This notebook followed a nanobody, a single-domain antibody fragment of 123 residues, against homoserine dehydrogenase from a hydrothermal vent metagenome. The enzyme belongs to the pathway that makes threonine and methionine. The chain shown may be only one domain of it.

Target: MAMVKTRFKVVVLGLGRVGSTFLLKLSQIENVGIDIVAAVEKDSTALGHSIAESSNIPVYTNPREIVKLGEAIDIIFDLTGSAETRKLLRADLARAGNQHTVLVTEVMAHFIWNLMDEVGGLPDFHHDTGY

Starting binder: QVQLVESGGGLVQAGGSLRLSCAASGRTSSIIVTAWFRQAPGKEREFVAAVAGRSYTSYADSVKGRFTISRDNAKNTVFLQMNSLKPEDTAVYYCAAGPLLGNLGDEDDYDYWGQGTQVTVSS

Predicted complex (target, then binder):
């Protein structure tokens, strides 16, 4: 019998407006089943960098460094807007023999965001603990 | 579809304390950032403090060490604890919130606004 996976280890690439908001949304929802194990942001002065560090999320400046984390990563959310970065990461994952980690683009993050918003916005949440 | 209601304003003597509340209702799960702004007579509205996500906070330099922003997820409420109040803190205080992280001090990055609550600090 295959075990049901209950938590996913994810990386967020890019902590601009979209990436920082996605990271904050994930951190805000209890029991979302996601552990953010790293983030990547090249600009050490970006607000998103400070937000990630305040949550004890390691922040790397070079996206290719996360390949060293290996198959411990389930999903990489590429929110950099850079097809070149995505192509390089796919090549690095293949070179490392990693067939587990899924690299997904911004559209998937938006799709997941919409699903999380529906769950958190259920009609009887006037009794809930959120905003 | 989010409503924000401020409370807790009033008249207080210099050196005193007040605690403002911002209660959110409606589609509150969509809120990622909540901030306080203030506007004194004849001045532009200015950023005071913000809380984003679970616990990230930021403050204007003029209030650091005196004001504390916090949130009570159980009650969909954000608080601004204002200590060591000065006459120059006299202003209408506005609660603002939004679904996206932008520039914390930019009014245009917040979608929802309360009606404001008056804080008057007498010398």

Residues were counted sequentially along each chain, not by an antibody numbering scheme. Structures and binding outcomes alike came from a prediction model; nothing here was measured at the bench.

The starting design was modelled against a helical patch of the target, touching it with all three binding loops. In CDR1, Arg27 formed a salt bridge with the target's Asp117, the backbones of Ser29 and Ile31 hydrogen-bonded to Lys25 and Gln28, and Ile32 lay against Thr21, Leu24, Lys25 and Trp113. In CDR2, Ala52 met Leu24, Arg54 paired with Glu30, and Tyr56 covered Leu47 and Ile51. In CDR3, Leu100 touched Thr21, Leu101 sat among Leu24, Leu47 and Ile51 with a backbone hydrogen bond to Thr21, Leu104 met Leu47, and Asp109 formed a salt bridge with Arg17. This design was the first incumbent.

The first mutant carried two CDR1 substitutions, T28S and I32Y. Binding by the T28S and I32Y variant was predicted to trail that of the incumbent by a wide margin. Binder Thr28 had made no steady contact, whereas Ile32 had lain against Thr21, Leu24, Lys25 and Trp113. The model could not place the mutant with confidence, so no new contacts could be read. Tyrosine's extra bulk at 32 may have been hard to accommodate, though the pair was never separated. The incumbent stayed.

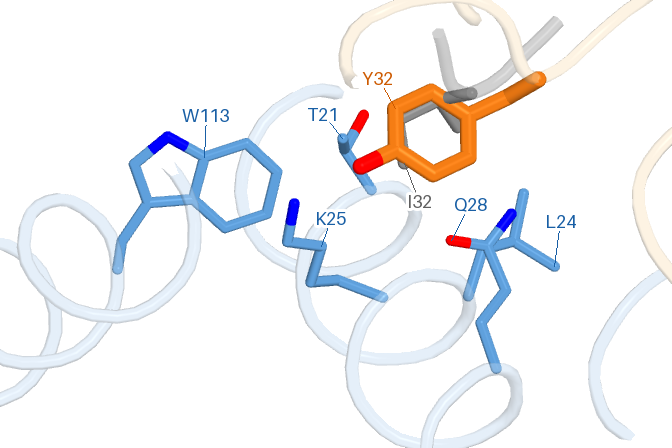
Close-up of I32Y with target residues Thr21, Leu24, Lys25, Gln28 and Trp113; the old side chain is gray, the new one orange and the target's residues blue. Each close-up shows one of several predicted models, with close polar atoms joined by dashes; only those that persist from model to model count as bonds in the text.

The next mutant combined I31W in CDR1 with A52I in CDR2. Binding of this binder to the target, given I31W and A52I, was predicted to stay level. Ile31 had given a backbone hydrogen bond to Gln28, and Trp31 held no steady contact. Ile52 kept Ala52's contact with Leu24 and added Ile51. The pose shifted: Ser30 gained a backbone hydrogen bond to Lys25 while Ser29 lost its own. Gains and losses may simply have offset each other. Neither substitution was carried forward.

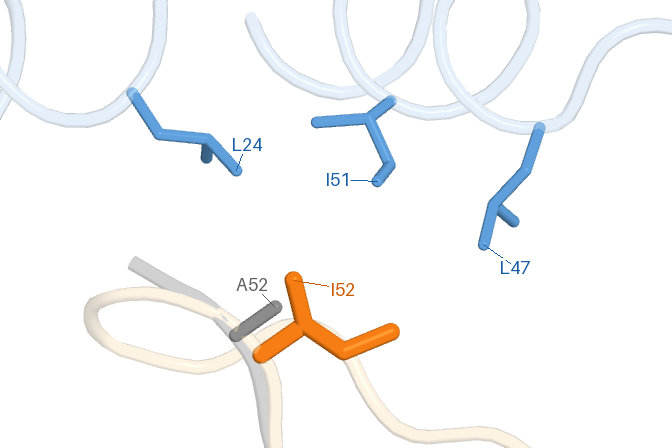
Close-up of A52I with target residues Leu24, Leu47 and Ile51.

S29D in CDR1 was then paired with D109S in CDR3. S29D with D109S appeared, in the prediction, to impair binding to the target severely. Ser29 had hydrogen-bonded through its backbone to Lys25 and rested on Gly120, while Asp109 had held a salt bridge with Arg17. The mutant had no reliable placement. Serine carries no charge to pair with Arg17, which may have contributed, but S29D could equally have been responsible. The incumbent was retained.

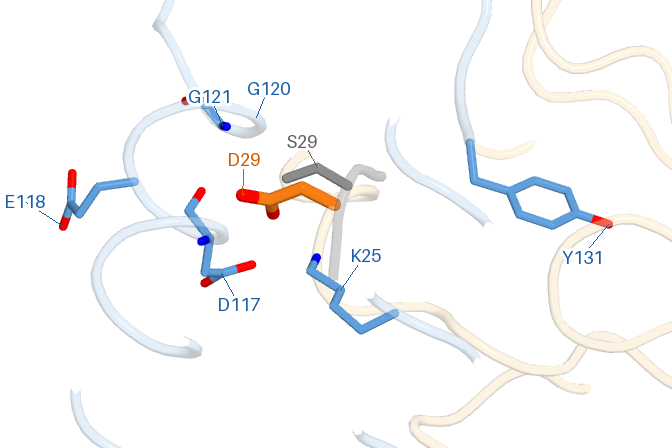
Close-up of S29D, laid onto the earlier design's pose, with target residues Lys25, Asp117, Glu118, Gly120, Gly121 and Tyr131.

Attention moved to A52S in CDR2 with L101F in CDR3. Mutant: A52S, L101F; predicted classification: strongly affinity-reducing. Ala52 had touched Leu24. Leu101 had been more deeply involved, lying against Leu24, Leu47 and Ile51 and hydrogen-bonding through its backbone to Thr21. No trustworthy docked arrangement came back for the mutant. Phenylalanine is as greasy as leucine but larger, so size was a possible problem, with the share due to A52S unknown. The starting design remained the incumbent.

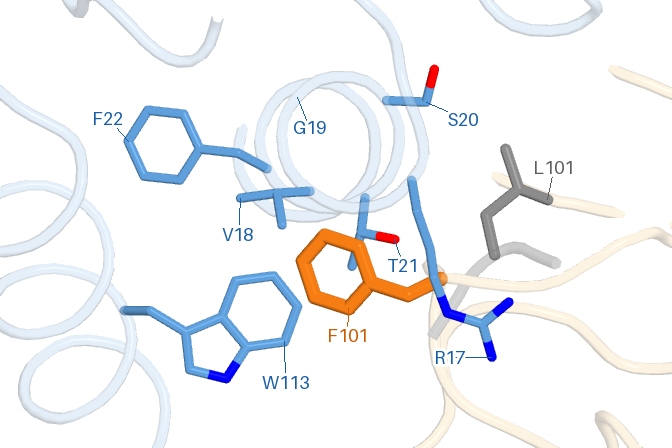
Close-up of L101F, laid onto the earlier design's pose, with target residues Arg17, Val18, Gly19, Ser20, Thr21, Phe22 and Trp113.

A single substitution followed in CDR2, Y56Q. Mutation: Y56Q | predicted binding call: much weakened relative to the incumbent. Tyr56 had covered Leu47 and Ile51 on the target, and with glutamine there the model lost confidence in the whole placement. Because nothing else changed, the loss could be assigned to this position. Glutamine has no aromatic ring and is a more polar partner for leucine and isoleucine, which probably explained the drop. Tyr56 was kept.

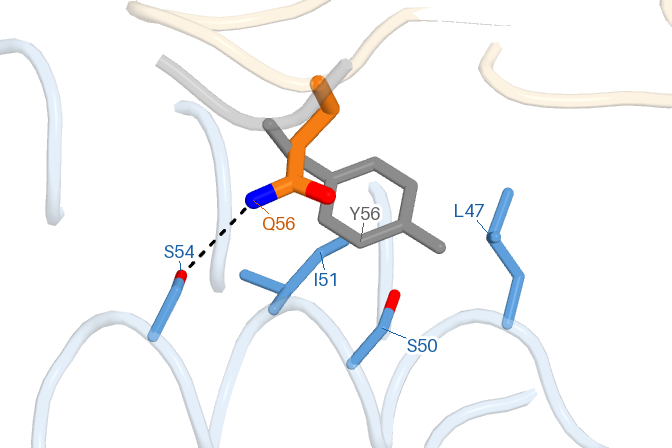
Close-up of Y56Q with target residues Leu47, Ser50, Ile51 and Ser54.

I31A in CDR1 and L104M in CDR3 were tried together. If we introduced I31A and L104M, what we would see, by prediction, was much looser binding. Ile31 had supplied a backbone hydrogen bond to Gln28, and Leu104 had sat against Leu47. The mutant's pose was too uncertain to show what replaced them. Alanine offers far less greasy surface than isoleucine, a possible cause, but the two substitutions could not be told apart. Neither was adopted.

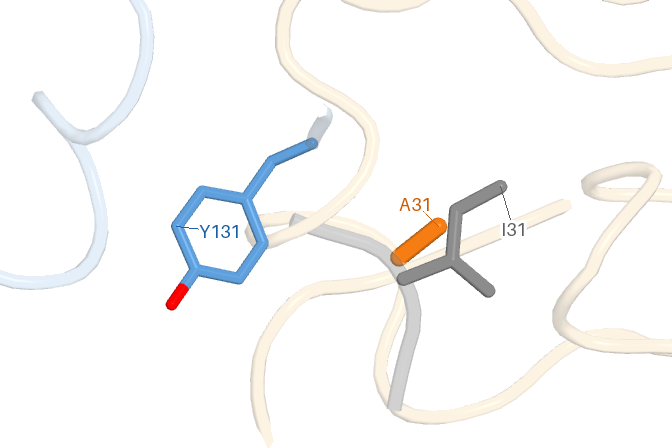
Close-up of I31A with target residue Tyr131.

A52I returned, this time beside Y56W, both in CDR2. Binding by the A52I and Y56W variant was predicted to trail that of the incumbent by a wide margin. Ala52 had touched Leu24, and Tyr56 had covered Leu47 and Ile51. No dependable pose emerged. A52I had been part of a level result earlier, which cast some suspicion on Y56W; tryptophan is aromatic like tyrosine but bulkier. That remained an inference across different pairs, not an isolated effect. The incumbent held.

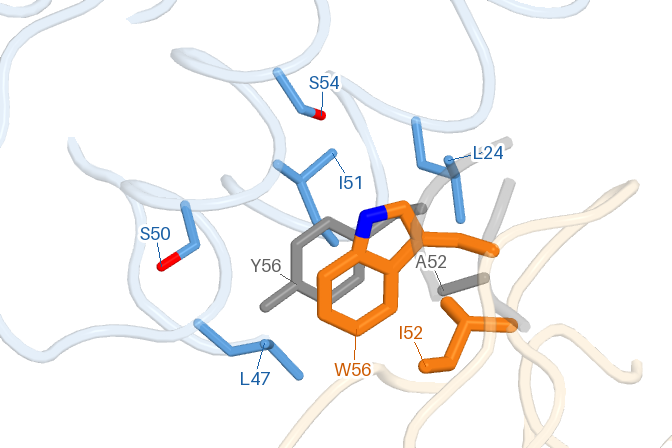
Close-up of Y56W and A52I with target residues Leu24, Leu47, Ser50, Ile51 and Ser54.

G53S in CDR2 was joined to L101Y in CDR3. Binding of this binder to the target, given G53S and L101Y, was predicted to drop. Gly53 had only grazed Leu24 and Ser27, while Leu101 had the larger role among Leu24, Leu47 and Ile51, with its backbone bonded to Thr21. The mutant could not be positioned confidently. Tyrosine brings both bulk and a polar hydroxyl to a greasy setting, a plausible but unisolated cause. The incumbent was unchanged.

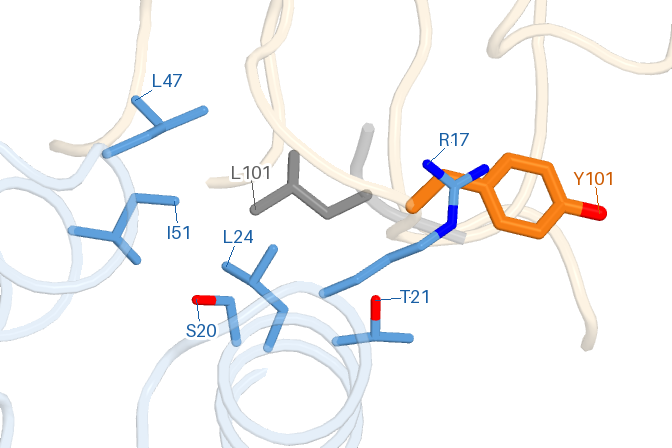
Close-up of L101Y, laid onto the earlier design's pose, with target residues Arg17, Ser20, Thr21, Leu24, Leu47 and Ile51.

The following mutant had one substitution in CDR3, L100E. L100E appeared, in the prediction, to improve binding to the target. Leu100 had rested on Thr21; Glu100 kept that contact and added a salt bridge with the target's Arg17, as the pose shifted slightly in register. The negative glutamate beside the positive arginine offered a natural explanation. As the only change, L100E could be credited with the gain, and it became part of the new incumbent.

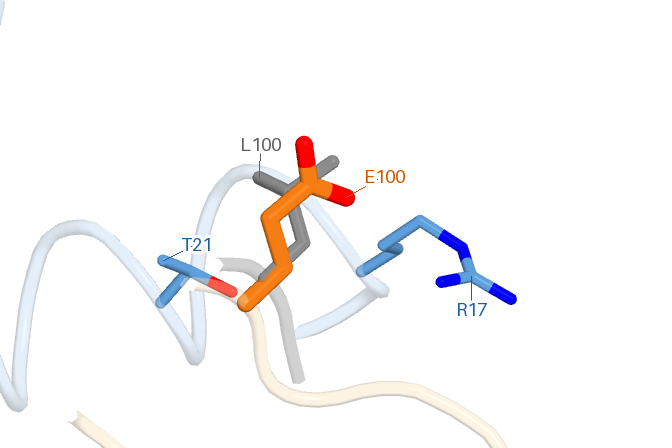
Close-up of L100E with target residues Arg17 and Thr21.

On that background, S55T in CDR2 was combined with L101V in CDR3. Mutant: S55T, L101V; predicted classification: affinity-enhancing. Ser55 had hydrogen-bonded to the backbone of the target's Ser54. Thr55 kept that bond, added hydrogen bonds with Ser54 and Ser55, and lay against Ser54. Val101 gave up Leu24 but held Ser20, Leu47, Ile51 and the backbone bond to Thr21. Threonine's retained hydroxyl suited the serines, though the gain belonged to the pair. Both substitutions were carried forward.

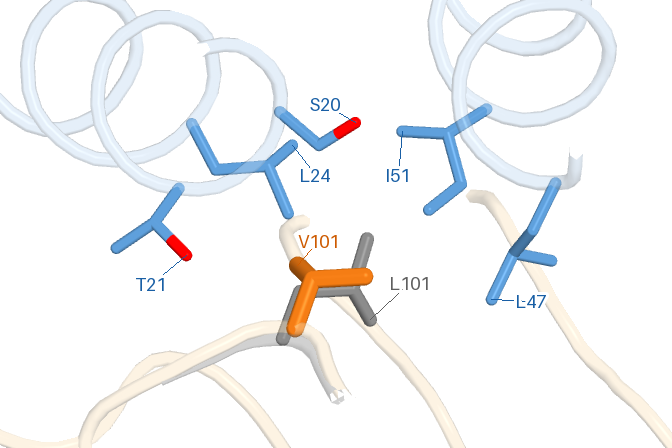
Close-up of L101V with target residues Ser20, Thr21, Leu24, Leu47 and Ile51.

I32S in CDR1 was next modelled with P99L in CDR3. Mutation: I32S, P99L | predicted binding call: unchanged relative to the incumbent. Ile32 had lain against Leu24 and Lys25, whereas Ser32 made only glancing contact there. Leu99 brushed Thr21, as Pro99 had, and also reached Trp113. Arg27 gained a salt bridge with Glu118, but Ile31 lost its bond to Gln28 and Thr55 lost some of its hydrogen bonding. These exchanges may have balanced out. The incumbent continued without them.

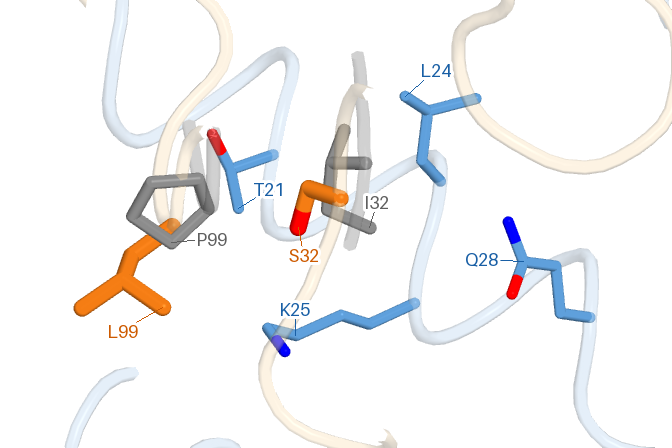
Close-up of I32S and P99L with target residues Thr21, Leu24, Lys25 and Gln28.

Two CDR1 substitutions, R27N and I32D, came together next. If we introduced R27N and I32D, what we would see, by prediction, was looser binding. Arg27 had barely reached Asp117, and Asn27 made no steady contact. Asp32 still touched Leu24 and gained a salt bridge with Lys25, yet the binder settled into a different pose. A new ion pair was therefore no guarantee of a better result. The charged side chain may have been a poor match for Leu24, but R27N clouded the reading. Neither was kept.

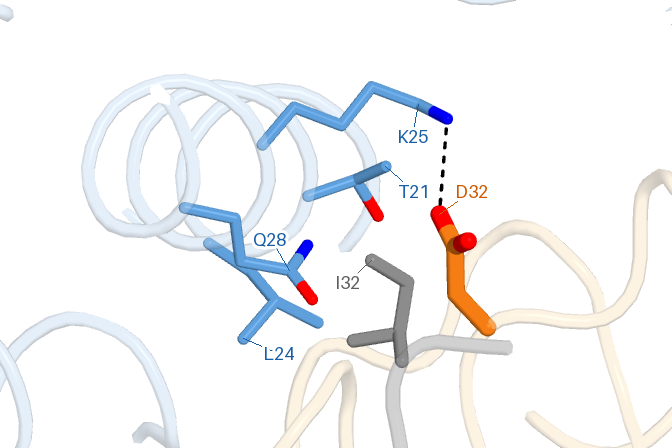
Close-up of I32D with target residues Thr21, Leu24, Lys25 and Gln28.

E100L then restored the original leucine in CDR3, now on the improved background. Binding by the E100L variant was predicted to trail that of the incumbent by a wide margin. Glu100's salt bridge with Arg17 disappeared; Leu100 instead made a backbone hydrogen bond to Arg17 and touched Ser20. The pose shifted, and Val101 lost its contacts with Ser20 and Leu47 and its bond to Thr21. A greasy side chain probably suited the neighbourhood of a charged arginine poorly. Glu100 stayed.

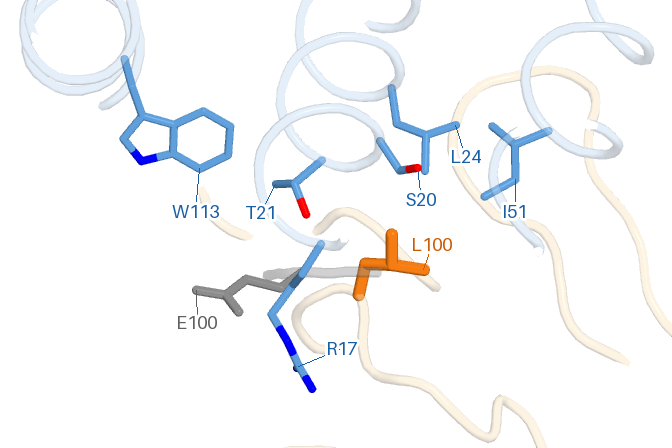
Close-up of E100L with target residues Arg17, Ser20, Thr21, Leu24, Ile51 and Trp113.

The same position was examined with E100Q. Binding of this binder to the target, given E100Q, was predicted to stay level. Gln100 could not keep the salt bridge, but it still lay against Arg17 and also touched Thr21, while Ser29 gained a backbone bond to Lys25. Glutamine's polarity may have been enough to keep it compatible with Arg17. Full charge was thus not shown to be essential here. With no advantage predicted, the incumbent retained glutamate.

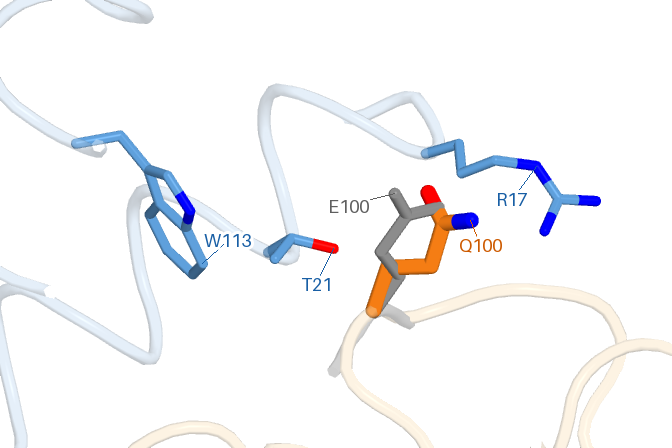
Close-up of E100Q with target residues Arg17, Thr21 and Trp113.

P99L reappeared, now accompanied by I32V. I32V with P99L appeared, in the prediction, to improve binding to the target. Val32 touched Thr21 and Leu24 where Ile32 had touched Leu24 and Lys25. Leu99 grazed Thr21, Lys25 and Trp113, Ser29 gained a backbone bond to Gln28, and Ala52 reached Ile51. With P99L also present in the earlier serine mutant, the comparison favoured valine over serine at 32, perhaps because valine is greasier. The gain over the incumbent still belonged to the pair, and both substitutions were adopted.

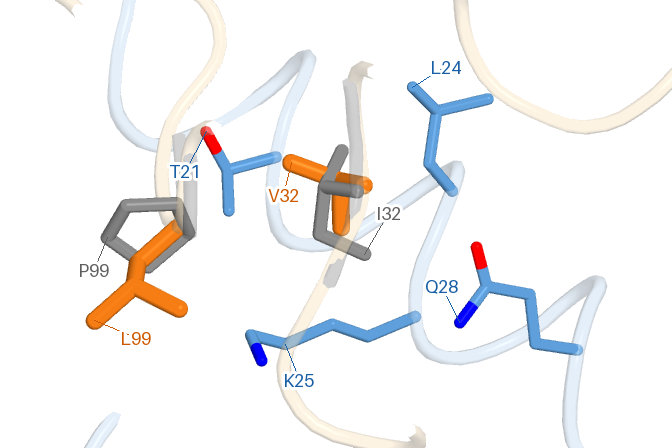
Close-up of I32V and P99L with target residues Thr21, Leu24, Lys25 and Gln28.

S58E in CDR2 and G105A in CDR3 were modelled together. Mutant: S58E, G105A; predicted classification: affinity-neutral. Neither original residue had held a steady target contact. Glu58 only skimmed Leu47, and Ala105 still touched nothing steadily. The level result fitted two positions with little part in the interface. The incumbent was left as it was.

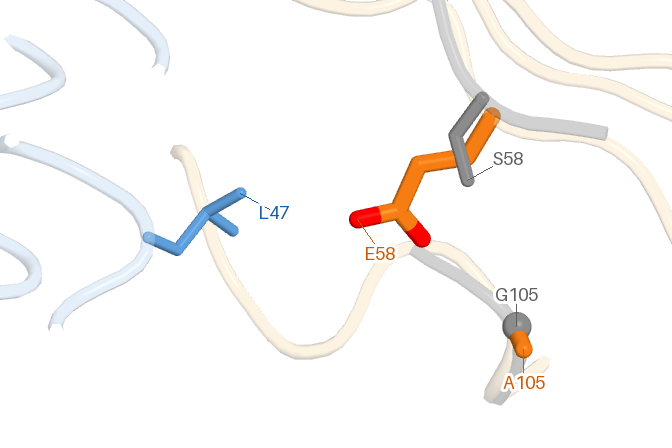
Close-up of S58E and G105A with target residue Leu47.

T55D and Y56M placed two neighbouring CDR2 changes in one mutant. Mutation: T55D, Y56M | predicted binding call: much weakened relative to the incumbent. Thr55 had hydrogen-bonded with Ser54 and Ser55, but Asp55 merely brushed Ser54. Met56 touched the same four residues as Tyr56: Leu47, Ser50, Ile51 and Ser54. Ser29 also lost its bond to Gln28, and Ala52 its contact with Ile51. The lost hydrogen bonds may have mattered, as may the missing aromatic ring; the pair left this open. Thr55 and Tyr56 remained.

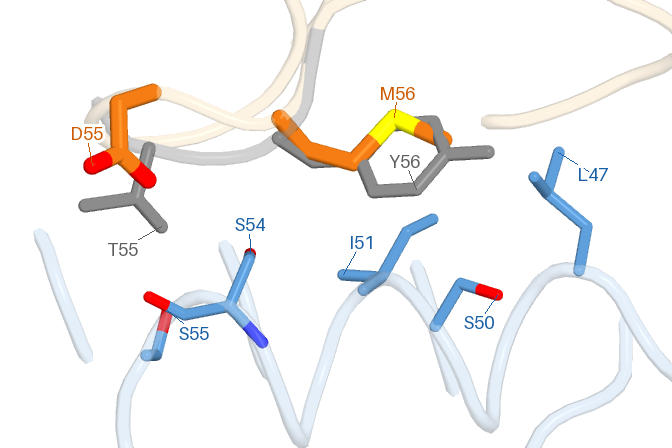
Close-up of Y56M and T55D with target residues Leu47, Ser50, Ile51, Ser54 and Ser55.

S30R in CDR1 was paired with A52H in CDR2. If we introduced S30R and A52H, what we would see, by prediction, was looser binding. Ser30 had given a backbone bond to Lys25; Arg30 instead formed a salt bridge with Asp117. His52 kept Ile51 and added Leu24. Against these gains, Ser29 lost its bond to Gln28 and Thr55 lost its bond to Ser54's backbone. Those losses may have outweighed the new contacts, though the contacts alone did not settle it. The incumbent stood.

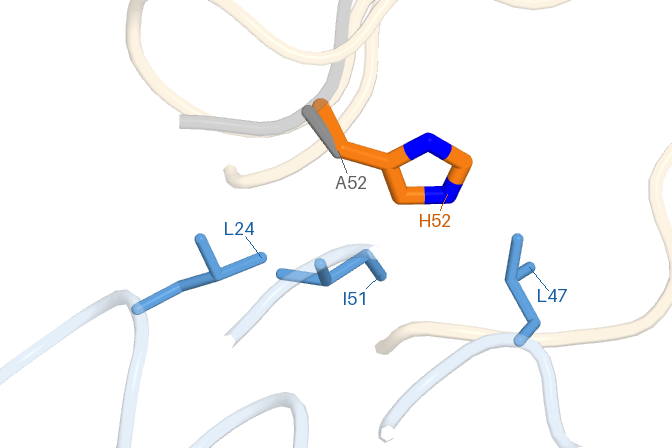
Close-up of A52H with target residues Leu24, Leu47 and Ile51.

The overall best was therefore the mutant that introduced I32V and P99L, which also carried S55T, L100E and L101V. It was predicted to bind far better than the starting design, with a confidently modelled interface. Arg27 now paired with Glu118, Glu100 and Asp109 both formed salt bridges with Arg17, and the early Arg54 contacts no longer appeared.

Final binder: QVQLVESGGGLVQAGGSLRLSCAASGRTSSIVVTAWFRQAPGKEREFVAAVAGRTYTSYADSVKGRFTISRDNAKNTVFLQMNSLKPEDTAVYYCAAGLEVGNLGDEDDYDYWGQGTQVTVSS

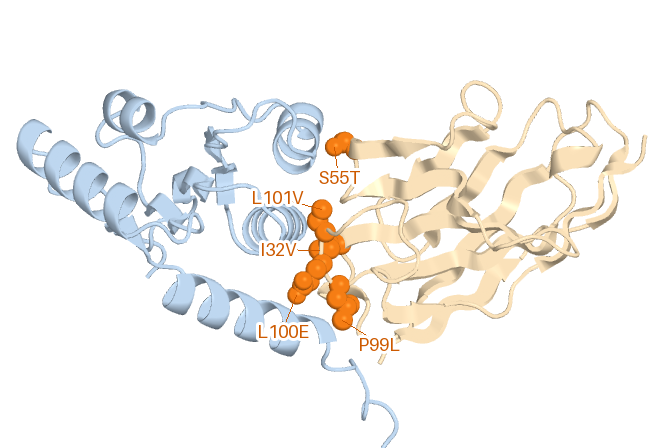
The whole final complex, with the target pale blue, the binder pale orange and the side chains that differ from the start shown as orange spheres.

Taken together, the predictions favoured a binder that matched a greasy patch and a positive charge on this target. Tyr56 belonged over Leu47 and Ile51: glutamine alone was costly there, and tryptophan and methionine also fell, though each in company. Position 100, beside Arg17, favoured a polar side chain. Glutamate and glutamine ranked alike, while leucine was clearly worse. Asp109 also faced Arg17 and was best kept, although its only replacement came with S29D.

Position 101 seemed to want a compact greasy side chain. Valine was in a winning pair, whereas phenylalanine and tyrosine were in losing ones. Position 32 leaned the same way: valine was favoured over serine, and tyrosine and aspartate appeared only in mutants that lost ground. Threonine at 55 suited Ser54 and Ser55, with aspartate a doubtful substitute. Ala52 was safest left alone; isoleucine was level in one pair, and no replacement there brought a gain. Positions 58 and 105 looked tolerant but offered little.

The predictions advised against oversized aromatics at 32 and 101, against greasy side chains beside Arg17, and against trading established contacts for a new salt bridge. Both Asp32 and Arg30 gained one, and both mutants were still predicted to bind less well.